# Reshaping an antibody interface against YafQ

The target is YafQ, a bacterial mRNA interferase toxin. The site is a largely helical surface with an adjoining loop, where lysines and arginines surround exposed hydrophobic side chains.

Target sequence: MRQPRYSSQFKRDVKSAQKRGKDMNKLKVLMRLLIDNRPLPANYQDHLLRGEWKAFRDAHIEPDWLLIYKVVGDVVRFERTGRHSDLFDE

Starting antibody Fv: VH: QVQLQQSGPGLVKPSQTLSLTCGISGDSVSSTESTWNWLRQSPSRGLEWLGRTFYFIGWQNDYAVSMKSRITINPDTSRNQFSLQLNSVTPEDTAVYYCARSRLPFGGIPIYYDMVWGRGTLVTVSS VL: QSVLTQPPSASGTPGQRVTISCSGSSSNIGGNPVNWYQQVPGKPPKLLIYYNDVRHSGVSDRFSGSKSGTSASLAISGLQSEDEADYYCEAWDSSLRSYVFGGGTKLTVL

Predicted structure:
Amino acid sequence: MRQPRYSSQFKRDVKSAQKRGKDMNKLKVLMRLLIDNRPLPANYQDHLLRGEWKAFRDAHIEPDWLLIYKVVGDVVRFERTGRHSDLFDE
Amino acid sequence: QVQLQQSGPGLVKPSQTLSLTCGISGDSVSSTESTWNWLRQSPSRGLEWLGRTFYFIGWQNDYAVSMKSRITINPDTSRNQFSLQLNSVTPEDTAVYYCARSRLPFGGIPIYYDMVWGRGTLVTVSS
Amino acid sequence: QSVLTQPPSASGTPGQRVTISCSGSSSNIGGNPVNWYQQVPGKPPKLLIYYNDVRHSGVSDRFSGSKSGTSASLAISGLQSEDEADYYCEAWDSSLRSYVFGGGTKLTVL
């Protein structure tokens, strides 16, 4: 199992998603897979990011609900979550 | 094997606060795998989810929008239980009230999900 | 009025296949997984199907679930007398920020 870490912005992002009516169980499922070091189903479209987000990964909870995270050794860091426009705009 | 033991009065007067408690054995109220729900069921309104409390990056609560102004759900880690308080009740709040644990344990693919209900408590709101 | 729509009743004879529909909207079934519960009179609901089509542990393979668009369906094949119960669908609703249920379907085995 990996050790979870949460950025301050991630904690705020979670509250924002909750206020938008998002099902927190969907986020918990993906985070649980990552903490357990389990293969992600293909529909998450998990992939490496580039540029300023180099070494971070992006997985899709929904088409426009993303999780940005990084794995270093046995630690998984949850950095951001939210809509494309909120995370990458721009 | 989780077991849920509900307690609280079966009769509440209008305008008062309905208070129920759900004791937990076989799990911890602070388990990060588990979410602690209150629901109710009546002939006129059917099944209704009222809200939940859970530990995920600290203690979190979700309340149904319809109940938000009147409801409080609290964990009690020292007694391993969680409670429901519903303020300003009316006869329309008469129902069988359930506590329930939903759980996302790790397992194969697809993700395993479990939901265990308490036996229910009939609460009547009447003068 | 329940948020999710189910027929109030369904019936069949032993050995038949019965389906129970559950109709919702884009804010619930359209974007979120569906669970199904069985309730025998005098008892609390029991989880049958979660995540649209996954049978809960110990549930007979005669039960199956499916989802298409904003609708879901529970199918019971090889109908048996013990299948006589009330059946409810459930999904998260993003607009109401809550789990929402169907009104229930009373299944009678003739």

Binder residues carry H: or L: for the heavy or light chain, target residues have no prefix, and numbering is sequential along each chain. All structures and outcomes here are computed predictions, untested by experiment.

At the start, the heavy chain covers the helical stretch around Lys28, Val29, Met31 and Arg32, while the light chain meets the Gly21–Asp23 loop, Asn25 and Lys26. Each variant is built on, and compared with, the working design, meaning the best so far.

## H:Leu104Gln and L:Pro33Tyr

H:Leu104 in CDR-H3 rests against Val29, and L:Pro33 in CDR-L1 grazes Lys26. With glutamine and tyrosine there, predicted affinity is lower. Glutamine still reaches Val29, tyrosine finds no lasting partner, and H:Thr32 loses its backbone hydrogen bond to Arg32. An amide may suit valine poorly, though either change could be responsible.

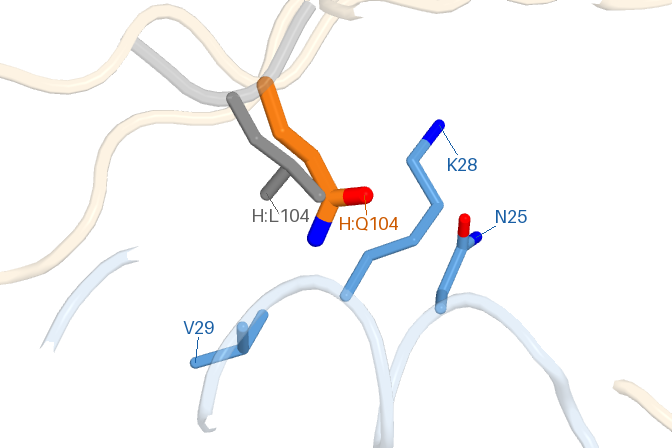
H:Leu104Gln beside Asn25, Lys28 and Val29, with the old side chain gray, the new one orange and target residues blue. Here and below, any dashes link polar atoms that lie close in one sampled model; the text goes by what most predictions agree on, which may be fewer bonds.

## L:Trp92Met and L:Tyr99Ala

In CDR-L3, L:Trp92 lies against Lys22 and Asp23 and hydrogen-bonds to the Gly21 backbone, while L:Tyr99 bonds to Asn25. The methionine and alanine variant comes out far behind in the prediction. It has no reliable placement, plausibly because both rings and their hydrogen-bonding groups are gone.

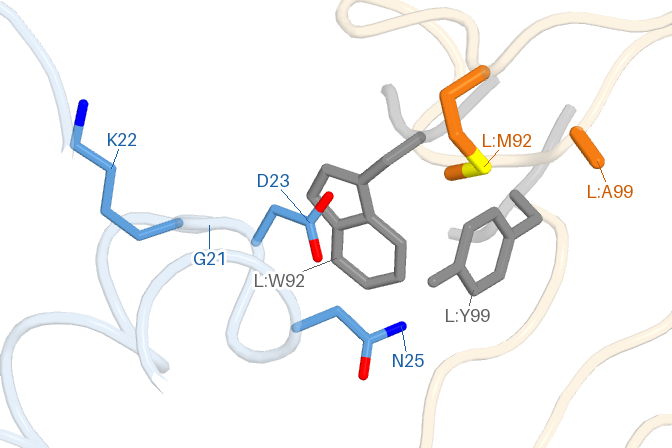
L:Trp92Met and L:Tyr99Ala with Gly21, Lys22, Asp23 and Asn25.

## L:Asn32Ile and L:Ser94Asn

L:Asn32 in CDR-L1 hydrogen-bonds to Lys26, and L:Ser94 in CDR-L3 to the Gly21 backbone. Substituting isoleucine and asparagine is predicted to be severely damaging. The docking becomes uncertain; one possible cause is that an isoleucine side chain cannot accept lysine's hydrogen bond.

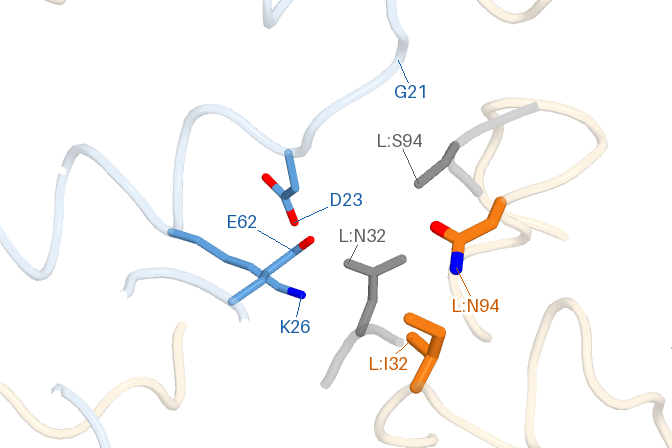
L:Ser94Asn and L:Asn32Ile with Gly21, Asp23, Lys26 and Glu62.

## H:Asn61Asp and H:Ile111Arg

H:Asn61 in CDR-H2 brushes Gln18, and H:Ile111 in CDR-H3 covers Val29 and Leu33. Aspartate and arginine leave the variant behind in the prediction. Aspartate remains marginal and arginine holds no steady contact, although H:Thr32 rearranges its bonds to Lys28 and Arg32 and H:Ile57 gains Met31. A positive charge probably fits badly on this hydrophobic patch amid basic residues.

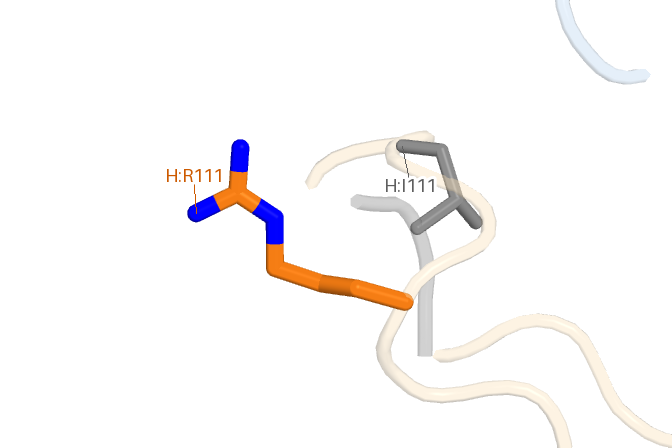
H:Ile111Arg, with the old binder laid onto the new pose and no target residue near enough to draw.

## H:Thr32Ile and H:Leu104Ile

H:Thr32 in CDR-H1 bonds through its backbone to Arg32, and H:Leu104 touches Val29. Isoleucine at both is predicted to be tolerated, without gain, so the starting design stays. H:Ile32 leans on Arg32 and makes a backbone bond to Lys28, while H:Ile104 keeps Val29, apparently an even trade.

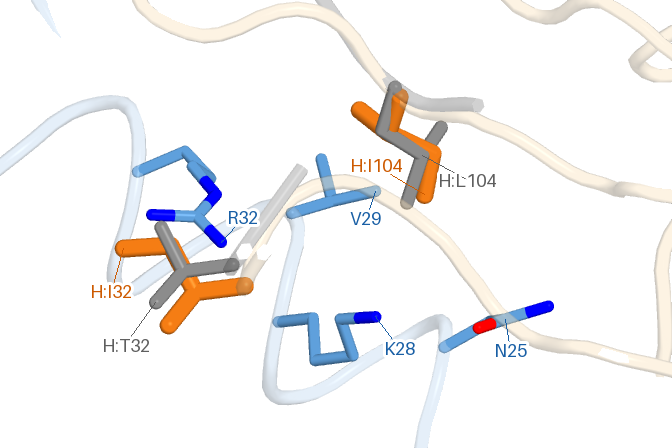
H:Leu104Ile and H:Thr32Ile with Asn25, Lys28, Val29 and Arg32.

## H:Thr35Pro, L:Asn32Arg and L:Tyr99Leu

All the replaced residues make hydrogen bonds: H:Thr35 in CDR-H1 to Lys28, L:Asn32 to Lys26 and L:Tyr99 to Asn25. Predicted affinity is much lower, and no dependable complex emerges. Proline and leucine lack hydroxyls, and arginine might repel Lys26, so each is suspect.

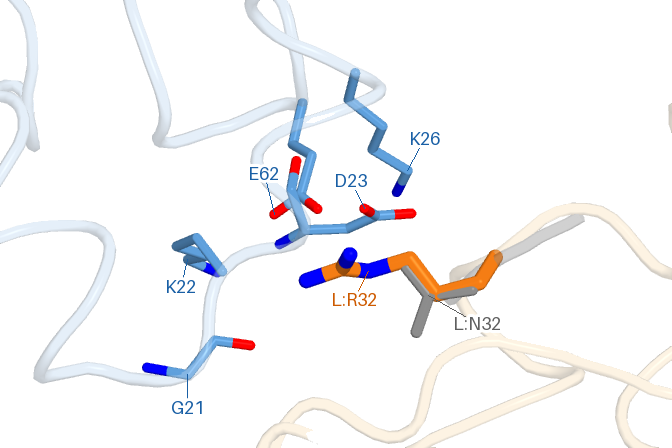
L:Asn32Arg, laid onto the earlier design's pose, with Lys22, Asp23, Lys26 and Glu62.

## H:Ile57Trp and L:Arg97Asp

H:Ile57 in CDR-H2 nestles against Tyr6, Phe10 and Lys11. L:Arg97 in CDR-L3 lies along Lys19 and Gly21, bonding to the Lys19 backbone. With tryptophan and aspartate, the variant falls far behind in the prediction. Its orientation is unresolved; the indole may be too bulky, or aspartate unsuitable beside backbone carbonyls.

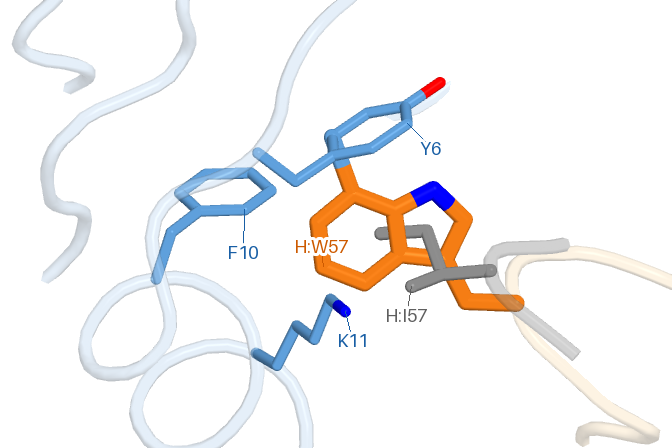
H:Ile57Trp with Tyr6, Phe10 and Lys11.

## H:Gly107Leu and L:Tyr99Thr

The backbone of H:Gly107 in CDR-H3 bonds to Arg38, and L:Tyr99 reaches Asn25. Leucine and threonine are predicted to be very damaging, leaving no trustworthy binding geometry. The loop may need glycine's flexibility, and threonine is probably too short to replace tyrosine.

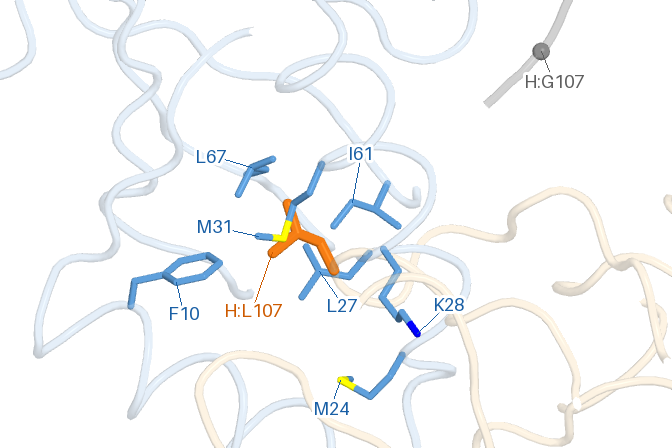
H:Gly107Leu, laid onto the earlier design's pose, with Phe10, Met24, Leu27, Lys28 and Met31.

## H:Leu104Thr and L:Gly31Glu

H:Leu104 sits on Val29, and L:Gly31 in CDR-L1 offers its backbone to Lys26. With threonine and glutamate, predicted affinity is far lower. No clear placement remains. Glutamate near lysine sounds attractive, but losing glycine may distort the loop, and threonine supplies less hydrophobic surface.

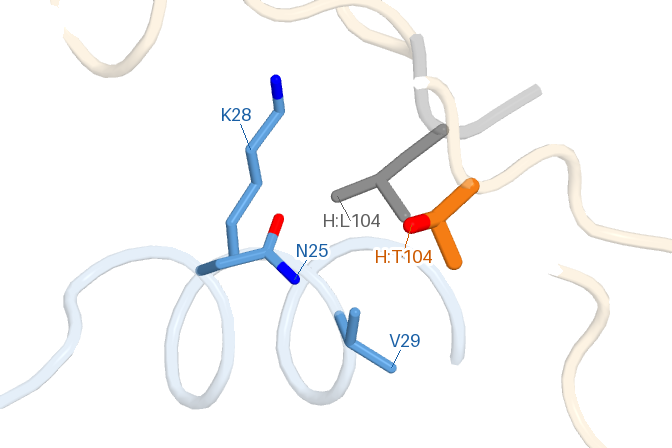
H:Leu104Thr with Asn25, Lys28 and Val29.

## H:Phe54Gly, L:Ser94Tyr and L:Tyr99Trp

H:Phe54 in CDR-H2 skims Lys28, while L:Ser94 bonds to the Gly21 backbone and L:Tyr99 to Asn25. This combination comes out far behind in the prediction, without a settled pose. Glycine could loosen CDR-H2, and larger rings could crowd CDR-L3.

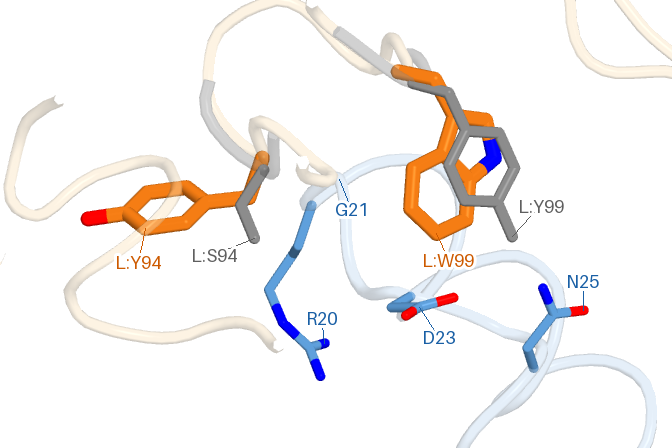
L:Ser94Tyr and L:Tyr99Trp with Arg20, Gly21, Asp23 and Asn25.

## H:Phe106Tyr and L:Tyr99Thr

H:Phe106 in CDR-H3 contacts Met1, Arg32 and Asp36; it gains a hydroxyl while L:Tyr99, the partner of Asn25, becomes threonine. The pair is predicted to be strongly damaging, and its contacts cannot be assigned. Suspicion falls on the recurring loss of L:Tyr99, though that change is not isolated.

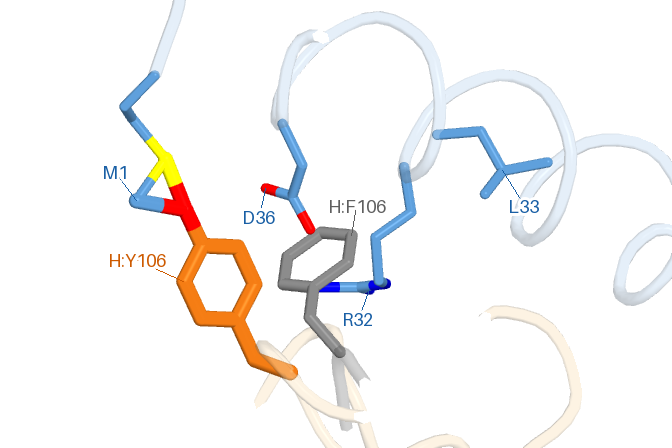
H:Phe106Tyr with Met1, Arg32, Leu33 and Asp36.

## H:Arg52Leu, H:Phe56Tyr and L:Arg97Ser

In CDR-H2, H:Arg52 lightly touches Asp23, Met24 and Asn25, and H:Phe56 presses on Leu27, Lys28 and Met31. L:Arg97 engages Lys19 and Gly21. After these changes, predicted affinity is much lower and the arrangement uncertain. Removing a positive charge near Asp23 or burying a hydroxyl could explain it.

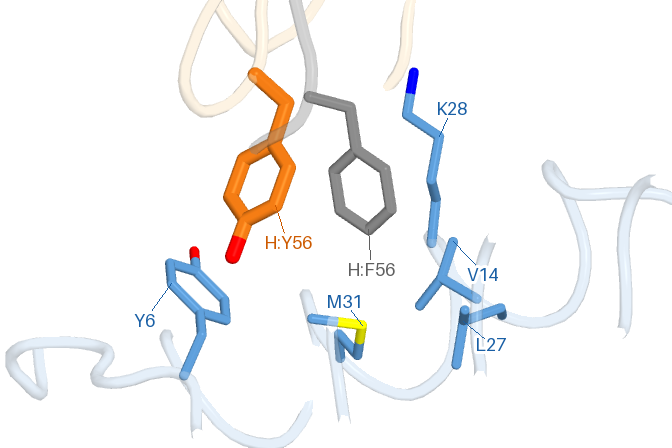
H:Phe56Tyr, laid onto the earlier design's pose, with Leu27, Lys28 and Met31.

## H:Arg52Ile and L:Tyr99Leu

Aliphatic side chains replace H:Arg52, bordering Asp23 through Asn25, and L:Tyr99, bonded to Asn25. The variant lands far behind in the prediction. No convincing complex forms, perhaps because this polar region needs polar partners.

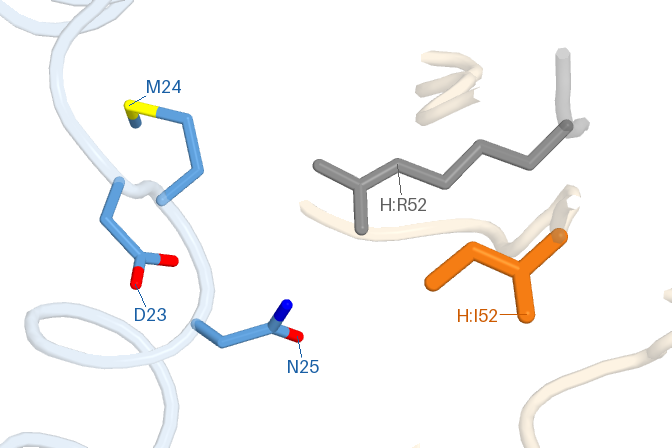
H:Arg52Ile with Asp23, Met24 and Asn25.

## H:Ser102Glu and H:Leu104Ile

In CDR-H3, H:Ser102 has no lasting target contact, and H:Leu104 meets Val29. Glutamate and isoleucine are predicted to be advantageous, and both enter the working design. H:Glu102 hydrogen-bonds to Asn25, while H:Ile104 touches Asn25 and Val29 and bonds through its backbone to Arg32. Glutamate's longer reach may be the difference, since the same isoleucine brings no gain alongside H:Thr32Ile, but the changes could cooperate.

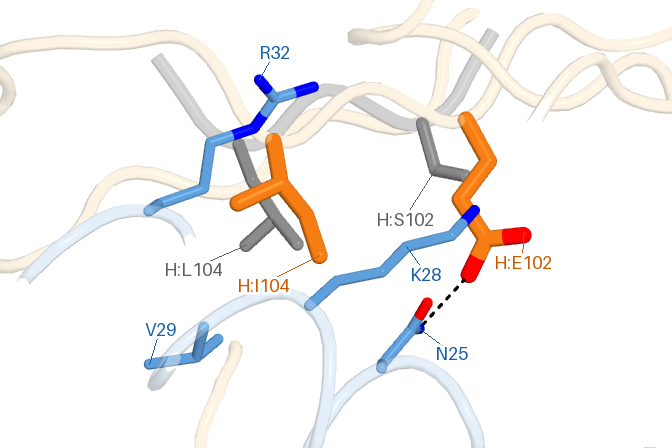
H:Leu104Ile and H:Ser102Glu with Asn25, Lys28, Val29 and Arg32.

## H:Arg52Lys and L:Asn32Tyr

H:Arg52 now just grazes Met24, and L:Asn32 still bonds to Lys26. Lysine and tyrosine make predicted affinity far lower, with no reliable docking. Charge is preserved, so arginine's shape or asparagine's compact amide probably matters.

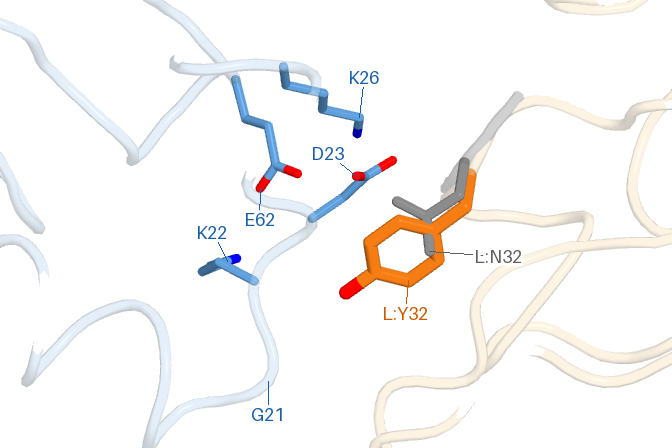
L:Asn32Tyr, laid onto the earlier design's pose, with Lys22, Asp23, Lys26 and Glu62.

## H:Pro105Phe, L:Ser94Arg and L:Arg97Ser

H:Pro105 in CDR-H3 has no steady partner, while L:Ser94 and L:Arg97 bond to the backbones of Gly21 and Lys19, respectively. The variant comes out ahead in the prediction and becomes the working design.

The local contacts do not explain this: H:Phe105 stays unengaged, L:Arg94 rests on Gly21, and L:Ser97 only brushes Gln18 and Gly21. Elsewhere, salt bridges form from H:Glu33 to Arg32 and from H:Arg52 to Asp23, and H:Phe54 meets Met24. These gains may outweigh H:Thr32 releasing Arg32, H:Phe106 leaving Met1 and H:Ile111 leaving Leu33.

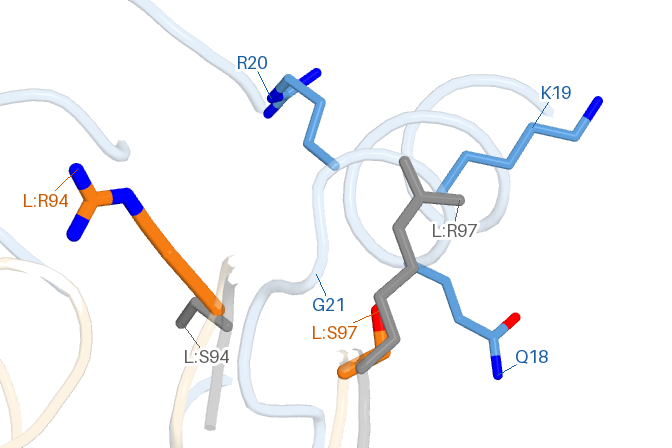
L:Arg97Ser and L:Ser94Arg with Gln18, Lys19, Arg20 and Gly21.

## H:Thr35Asp and H:Phe56Leu

H:Thr35 bonds to Lys28, and H:Phe56 covers Leu27, Lys28 and Met31. With aspartate and leucine, predicted affinity is essentially unchanged, and the variant is not kept. Aspartate forms a salt bridge with Lys28 and bonds to Asn25, while leucine retains Lys28 and Met31. Losing Leu27, the H:Ile111 contact with Val29 and the L:Tyr99 bond to Asn25 may cancel the benefit.

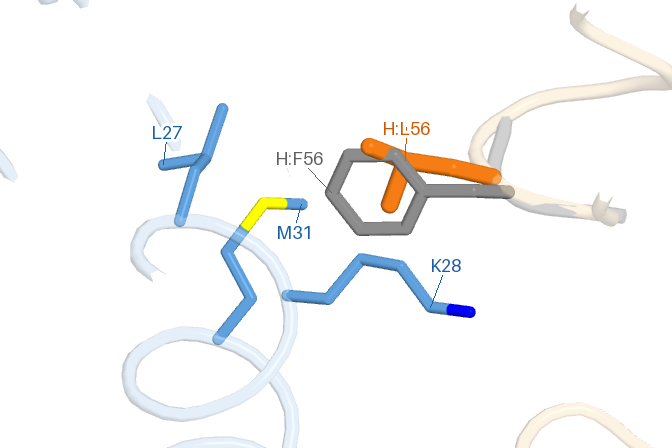
H:Phe56Leu with Leu27, Lys28 and Met31.

## H:Tyr55Ala and H:Phe56Leu

H:Tyr55 in CDR-H2 makes no persistent contact, whereas H:Phe56 lies on Leu27, Lys28 and Met31. Shrinking both gives higher predicted affinity, and both changes are kept. Alanine grazes Lys28, and leucine holds Lys28 and Met31. H:Thr35 gains a bond to Asn25, and H:Phe106 takes over Val29 from H:Ile111. A slimmer loop may let the heavy chain settle better, though neither change is tested alone.

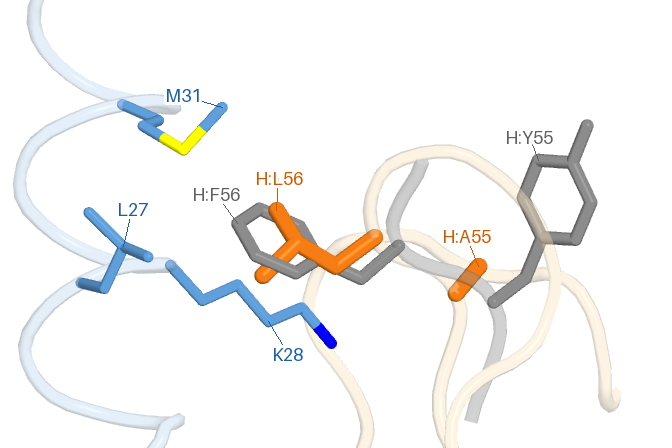
H:Phe56Leu and H:Tyr55Ala with Leu27, Lys28 and Met31.

## The resulting design and what YafQ wants

The best design carries H:Tyr55Ala, H:Phe56Leu, H:Ser102Glu, H:Leu104Ile, H:Pro105Phe, L:Ser94Arg and L:Arg97Ser. It comes out far ahead of the start in the prediction, with a confidently modelled interface.

Final sequence: VH: QVQLQQSGPGLVKPSQTLSLTCGISGDSVSSTESTWNWLRQSPSRGLEWLGRTFALIGWQNDYAVSMKSRITINPDTSRNQFSLQLNSVTPEDTAVYYCARERIFFGGIPIYYDMVWGRGTLVTVSS VL: QSVLTQPPSASGTPGQRVTISCSGSSSNIGGNPVNWYQQVPGKPPKLLIYYNDVRHSGVSDRFSGSKSGTSASLAISGLQSEDEADYYCEAWDRSLSSYVFGGGTKLTVL

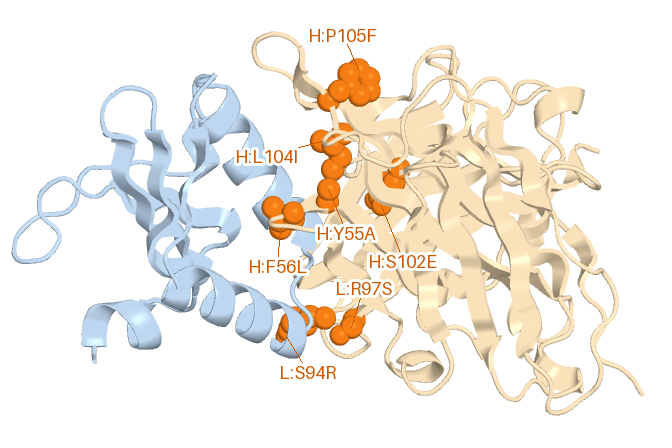
The final complex, with the target pale blue, the binder pale orange and side chains that differ from the start as orange spheres.

The predictions favor hydrophobic side chains over the helices: H:Leu56 and H:Ile57 around Met31, with the latter extending to Tyr6, Phe10 and Lys11; H:Phe54 on Met24; and H:Ile104 and H:Phe106 around Val29. Polar target residues appear to want matched partners: H:Glu102 and H:Thr35 for Asn25, acidic H:Glu33 for Arg32, basic H:Arg52 for Asp23, and framework H:Asp62 for Gln18. In the light chain, small L:Gly31 and L:Asn32 hold Lys26, and the L:Trp92 indole covers the Gly21–Asp23 loop.

The predictions disfavor every variant that replaces H:Arg52, L:Asn32 or L:Tyr99, although the tyrosine's bond to Asn25 is absent from the final interface. Variants with a polar residue at H:104 or arginine at H:111 also fall behind. Because the changes always come in combination, these preferences remain inferences about individual positions.